Biochemist: The target is cytochrome c: MLAIAVALSLGAGGRTPAAPSPRDRALLERGRMLVAYGSCNDCHTPGWRESDAFPAARWMTGTAIGFRGPWGTIYPTNVRLRFQQSTESDWLHEIATRAGHPPMKWTDLRALGLDDRRAIYRFIRSLGPAGAPAPRDVPPGREPATPYYDVNPQPAG

The starting antibody Fv, numbered sequentially along each chain, is: VH: QVQLQESGPGLVKPSETLSVTCTVSGGSISSSDYAWGWIRQPPGKGLEWIGSIFGGRFTAYNPSLKSRVTISVDTSKNQFSLKLSSVTAADTAVYYCARRAIRTSTGDIYFIPRGFEHWGQGTLVTVSS VL: DIQMTQSPSTLSASVGDSVTITCRASQSVSSKLAWYQQKPGKAPKLLIYKASSLQSGVPSRFSGSGSGTEFTLTISSLQPDDFATYYCQQYFGFLLTFGQGTKLEIK

Predicted starting complex, target first:
């Protein structure tokens, strides 16, 4: 009796890493689909625009190609690194409040329900860290050291 | 071949709820490969996207209509429906349902989103007293 | 949120002409841009997706180009069947927007 109880205790060796519950797997899959459907990879995944055949392990590491406009030059961030340093609550708050600059569409994210916003965070968080931080934004009037797209307003016609 | 067909009331009184149903045949409404949309066109005017549902569970709505719009799915009937509340004469339009491919592969890692490639014939709904 | 503005609103041309229709986005839509043809009393027909990819069954005289904020649809060697209204539509993100349309009329 006592030896069996000790063996079971020792056999447990701390909590066995649990496989994700069916609910957790469903939430991760929802996040994956939302990231893909929402065009997040078009800007945040290097090489995506040339091919849509990237495995999820390579997604969302940001890019060193800027978007230059009246606001200066901004860079698609490495969201995988950002989410190692911020919480789901921080993400929900950022969606609710951030104005941002084109082409990042914070208003599209605000159109999602809260469960979908959480799903995006949890999926990207589950990918773990990868890549390097994107370059720092460059203020208006300063020349970026990187290539960039010019996204200033276009003339009609 | 997938086919979409709208059915609706034809005439709706102001302030009431407009309801249109899209029946899908030759494909599954619950497939994760596609998004399903409602688009309308007032007589003589352009196309307006109302909203979409994908994977049978995610919805997005045109912000100008969001407070009045619900899109729902009935998987047992292979249908998806639009409800638009508190209608006015401005809601008179041909209502289209349409399907849009969001994946061209059965693999989990490959997405090639497209435009709306399959449309219903449209159904006119008139808002009049 | 993203406005799509087409120009011109109306275009007159003859059979055999080549024409270009422009679509301008108020902010970048990457290459997530589709073109549709619509004839009176009919549903729209997809012509082009991803800015420049020709939909299956669409004649090669239709072509699309552009990325970011400015896109064009070119129809070379116009046929009688090509006189219709044309719409662009962005699908970058979760919220979709159509342009207001360009009516292509026979001269």

Structural biologist: All structures and binding effects here are model predictions, and experiments might show otherwise.

Biochemist: How does heavy-chain p.Asp108Gly + light-chain p.Gln90Glu + p.Gly93Leu affect recognition of the target?

Structural biologist: Predicted recognition suffers badly, so the starting design remains the reference. No reliable pose emerges. Heavy-chain Asp108 and light-chain Gln90 only grazed the target, whereas light-chain Gly93 made a backbone hydrogen bond to target Ser39. Leucine may not fit there, but the swaps cannot be separated.

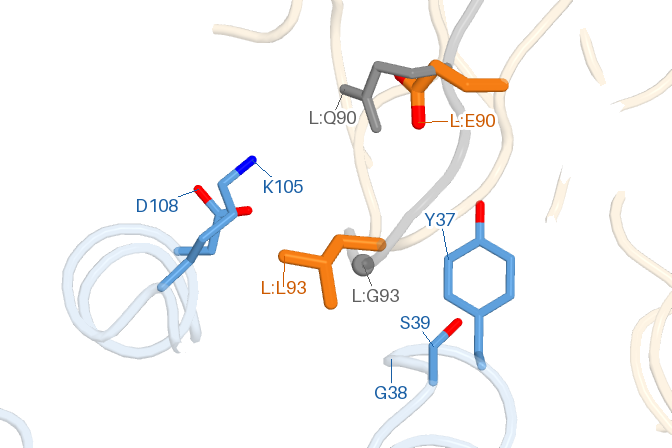
Light-chain p.Gly93Leu + p.Gln90Glu near target Ser39 and Lys105, with old side chains gray, new ones orange and target residues blue. Dashes in these pictures mark polar contacts in a single prediction; the discussion ignores those that don't recur across predictions.

Biochemist: After heavy-chain p.Asp33Tyr + light-chain p.Phe94Leu, does the binder attach better?

Structural biologist: No, it is predicted to attach far less well, with no trustworthy pose. Heavy-chain Asp33 had no stable contact, but light-chain Phe94, in CDR-L3, lay against target Leu34, Tyr37, Gly38, Asp108 and Leu112. I suspect leucine cannot cover that largely hydrophobic patch.

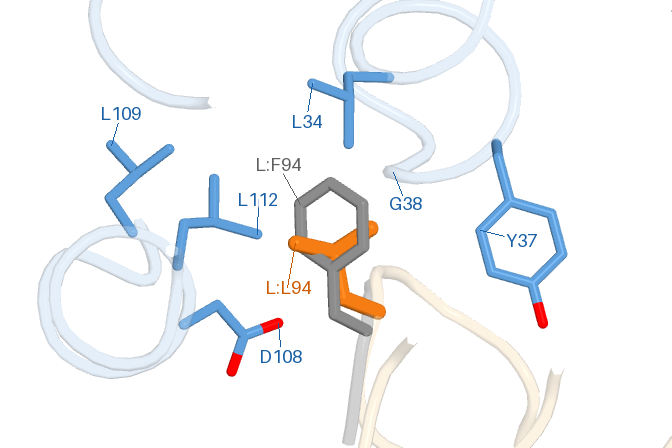
Light-chain p.Phe94Leu beside target Leu34, Tyr37, Gly38 and Leu112.

Biochemist: What would you expect from heavy-chain p.Phe54Val + light-chain p.Leu95Phe?

Structural biologist: Expect stronger binding, probably, and this mutant becomes the reference. In CDR-H2, Val54 keeps target Tyr37 but gives up Leu34, while neighbouring heavy-chain Arg57 and Phe58 gain target Met33 and Tyr37, respectively. Light-chain Phe95 rests on target Asp108 and Ala111, as leucine did. Light-chain positions 94 and 95 lose their backbone hydrogen bonds to target Asp108, and heavy-chain Lys66 gains one to the target's Ala111 backbone. The benefit may lie in this overall repacking.

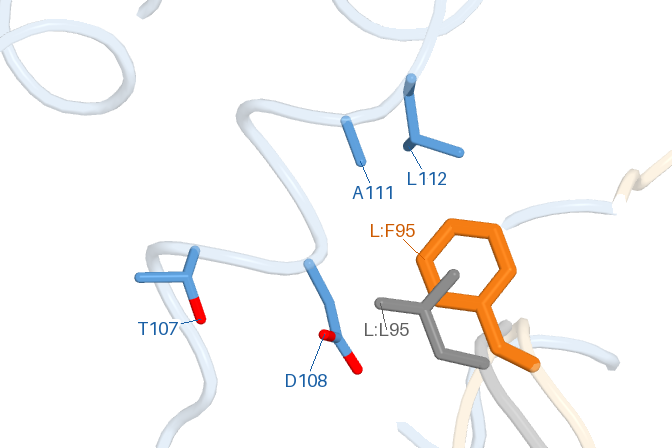
Light-chain p.Leu95Phe beside target Asp108 and Ala111.

Biochemist: What does heavy-chain p.Ile109Val + light-chain p.Lys50Arg do to recognition?

Structural biologist: Predicted recognition looks essentially the same, so the reference stands. In CDR-H3, Ile109 had no consistent partner, and valine only brushes target Ala53 and Phe54. Light-chain Arg50 preserves lysine's salt bridge to target Asp52, suggesting either positive side chain serves.

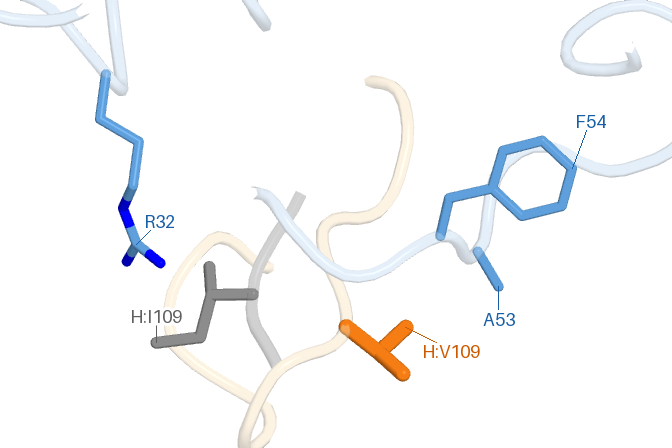
Heavy-chain p.Ile109Val near target Arg32, Ala53 and Phe54.

Biochemist: Is attachment any better with heavy-chain p.Ile112Pro + light-chain p.Phe94Leu?

Structural biologist: No, it is much poorer in the model. Heavy-chain Pro112 still touches target Asp52, as isoleucine did. Light-chain Leu94 keeps target Leu112 and picks up Tyr37, but loses Leu34, Gly38 and Leu109. Heavy-chain Arg100 also loses its hydrogen bond to target Tyr37. The missing aromatic ring is again my suspect, though proline could also distort CDR-H3.

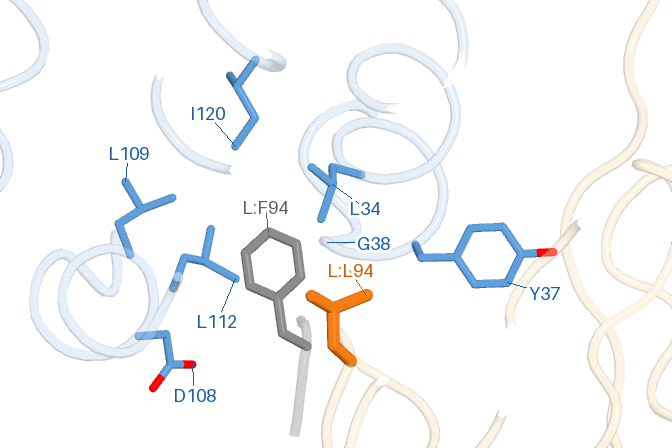
Light-chain p.Phe94Leu among target Leu34, Tyr37, Leu109 and Leu112.

Biochemist: What should happen with heavy-chain p.Ser32Ile + light-chain p.Leu96Met?

Structural biologist: Expect roughly unchanged binding, and neither swap is kept. In CDR-H1, Ile32 packs against target Met33, which serine only skimmed. Light-chain Met96, like leucine, hardly reaches target Tyr37. The extra hydrophobic contact apparently adds little.

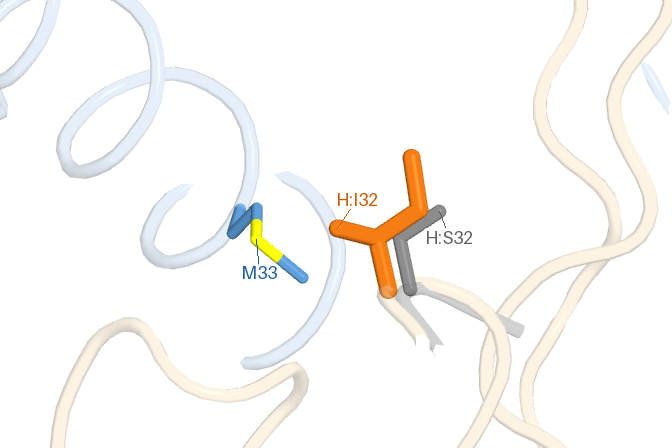
Heavy-chain p.Ser32Ile beside target Met33.

Biochemist: How is recognition affected by heavy-chain p.Asp33Tyr + light-chain p.Ser30Ile?

Structural biologist: Predicted recognition improves, giving a new reference. In CDR-L1, Ser30 hydrogen-bonded to target Asp42; isoleucine instead leans on target Arg49, perhaps using its hydrocarbon stretch. Heavy-chain position 33 still has no lasting contact, so any contribution from it is unexplained. Its tolerance of tyrosine here does point to light-chain p.Phe94Leu as the trouble in their earlier pairing.

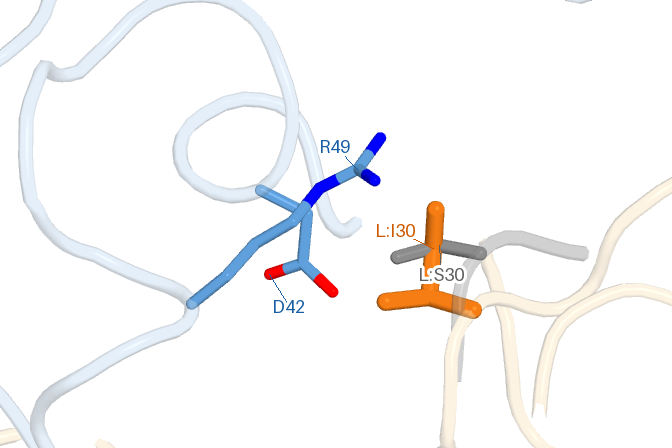
Light-chain p.Ser30Ile near target Asp42 and Arg49.

Biochemist: Does heavy-chain p.Phe111Leu + light-chain p.Lys32Tyr make the binder attach better?

Structural biologist: No, computed attachment is far weaker. Heavy-chain Phe111 sat against target Ala36 and Tyr37, whereas leucine finds no steady partner. Light-chain Tyr32 hydrogen-bonds to target Asp42, but forfeits lysine's salt bridge to it and hydrogen bond to target Ser39. The binder shifts, and new contacts with target Trp48 evidently do not compensate. Either the lost ring or the lost charge could be responsible.

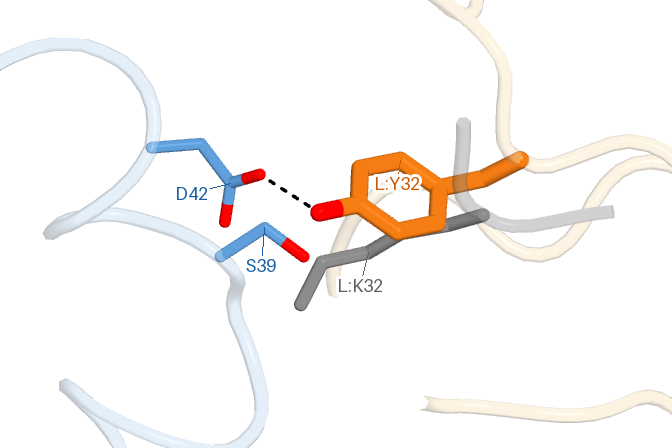
Light-chain p.Lys32Tyr beside target Ser39 and Asp42.

Biochemist: What do you expect of heavy-chain p.Ser32Gly + light-chain p.Phe94Val?

Structural biologist: Expect much weaker binding, most likely. Heavy-chain Gly32 surrenders only a glancing contact with target Met33. Light-chain Val94 reaches just target Tyr37, abandoning Leu34, Gly38, Leu109 and Leu112, and the backbone hydrogen bond to target Ser39 moves from light-chain Gly93 to Phe92. Valine, like leucine, seems too small for this patch.

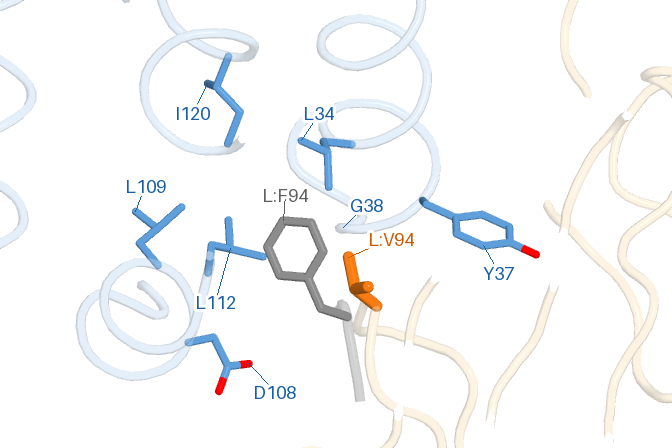
Light-chain p.Phe94Val among target Leu34, Tyr37, Leu109 and Leu112.

Biochemist: What is the effect on recognition of heavy-chain p.Arg57His + p.Arg100Lys?

Structural biologist: Recognition looks about the same in the prediction, so the reference stays. Heavy-chain His57 retains target Glu29 and Met33 and adds Arg30, while heavy-chain Lys100 loses arginine's hydrogen bond to target Tyr37. Either that bond is dispensable or gains elsewhere offset it.

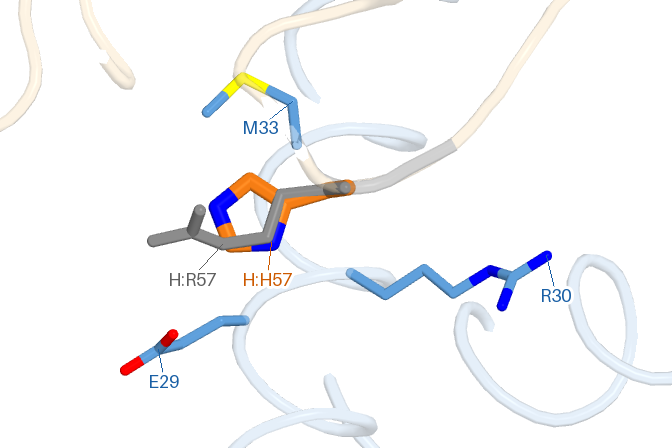
Heavy-chain p.Arg57His beside target Glu29, Arg30 and Met33.

Biochemist: With heavy-chain p.Ile109Thr + light-chain p.Leu96Ile, does it attach better than before?

Structural biologist: No, modelled attachment is about as before, and neither swap carries forward. Heavy-chain Thr109 hydrogen-bonds to target Arg32, which isoleucine packs against in this reference. Light-chain position 96 remains marginal to target Tyr37, and light-chain Phe92 loses its backbone hydrogen bond to target Lys105. The exchanges may simply cancel.

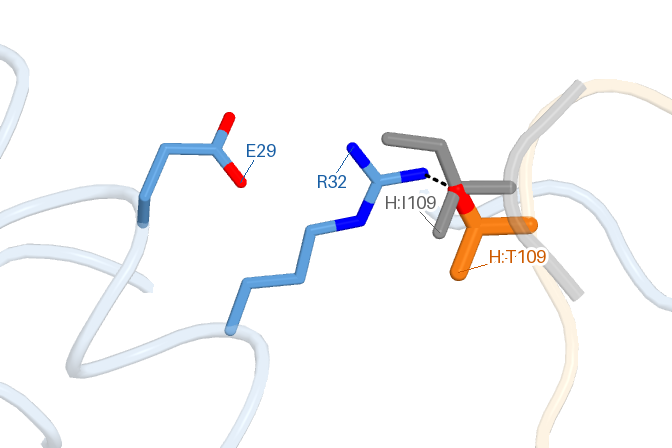
Heavy-chain p.Ile109Thr near target Glu29 and Arg32.

Biochemist: What would heavy-chain p.Ile109Glu + light-chain p.Phe92Lys do against the target?

Structural biologist: Expect weaker binding, likely. Heavy-chain Glu109 forms no salt bridge with target Arg32, settling instead on target Phe54 and Pro55. Light-chain Phe92 lay against target Ser39 and Lys105, with a backbone hydrogen bond to the latter; lysine keeps only a faint touch on Ser39. Lost packing and repulsion from target Lys105 are plausible causes, though the glutamate may contribute.

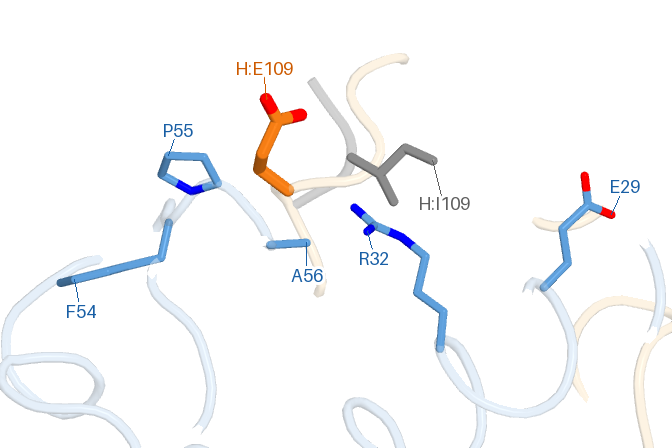
Heavy-chain p.Ile109Glu near target Arg32, Phe54 and Pro55.

Biochemist: How does recognition respond to heavy-chain p.Ile109Val + p.Pro113Ile + light-chain p.Ser31Tyr?

Structural biologist: Recognition is predicted to improve, and this becomes the reference. Heavy-chain Pro113 and light-chain Ser31 had no stable contacts. Now heavy-chain Ile113 packs against target Tyr37, while light-chain Tyr31 hydrogen-bonds to target Asp42 and lies against it and Arg49. Heavy-chain Val109 loosens its contact with target Arg32, which heavy-chain Phe111 picks up. Since valine appeared in an earlier neutral mutant, the other swaps seem likelier contributors.

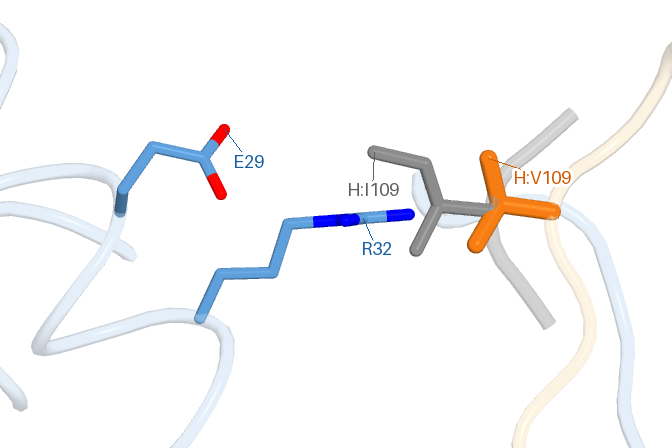
Heavy-chain p.Ile109Val near target Glu29 and Arg32.

Biochemist: Does the binder attach better after heavy-chain p.Phe111Ser + light-chain p.Phe94Arg?

Structural biologist: No, predicted attachment is far worse, with no dependable pose. Heavy-chain Phe111 nestled among target Arg32, Met33, Ala36, Trp48 and Trp59, and light-chain Phe94 covered target Leu34, Gly38 and Leu112. A small polar serine and a charged arginine presumably suit these greasy surfaces poorly, though their shares are unknown.

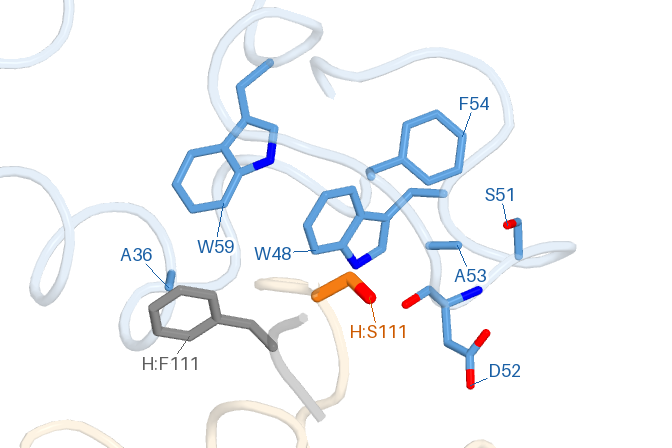
Heavy-chain p.Phe111Ser near target Ala36, Trp48 and Trp59.

Biochemist: Which design comes out best overall?

Structural biologist: The current reference, carrying heavy-chain p.Asp33Tyr + p.Phe54Val + p.Ile109Val + p.Pro113Ile and light-chain p.Ser30Ile + p.Ser31Tyr + p.Leu95Phe. It is predicted to bind far better than the start, with a confidently modelled interface.

Its sequence is: VH: QVQLQESGPGLVKPSETLSVTCTVSGGSISSSYYAWGWIRQPPGKGLEWIGSIVGGRFTAYNPSLKSRVTISVDTSKNQFSLKLSSVTAADTAVYYCARRAIRTSTGDVYFIIRGFEHWGQGTLVTVSS VL: DIQMTQSPSTLSASVGDSVTITCRASQSVIYKLAWYQQKPGKAPKLLIYKASSLQSGVPSRFSGSGSGTEFTLTISSLQPDDFATYYCQQYFGFFLTFGQGTKLEIK

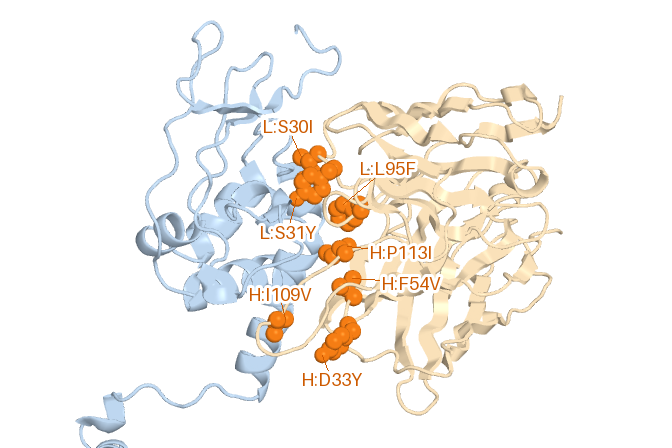
The whole final complex, with the target pale blue, the binder pale orange and side chains that differ from the start as orange spheres.

Biochemist: So what does this target want from a binder?

Structural biologist: The predictions favor phenylalanine at light-chain 94, over target Leu34, Gly38 and Leu112, and at heavy-chain 111, against target Ala36, Trp48 and Trp59. Every mutant replacing either fared far worse, although always alongside another swap. They also favor hydrophobic packing around target Met33 and Tyr37, supplied by heavy-chain Val54, Phe58, Ile102 and Ile113.

On the acidic side, they favor light-chain Lys32 opposite target Asp42, supported by light-chain Ile30 and Tyr31, and lysine or arginine at light-chain 50 opposite target Asp52. In CDR-L3, the preferred design keeps Phe92 by target Lys105, Gly93 by target Ser39 and Phe95 by target Ala111. Conservative swaps at heavy-chain 109 and light-chain 96 seem to matter little. The predictions argue against shrinking the aromatic anchors, putting charges in their place or removing the salt bridge to target Asp42, and, more tentatively, against adding bulk at light-chain Gly93.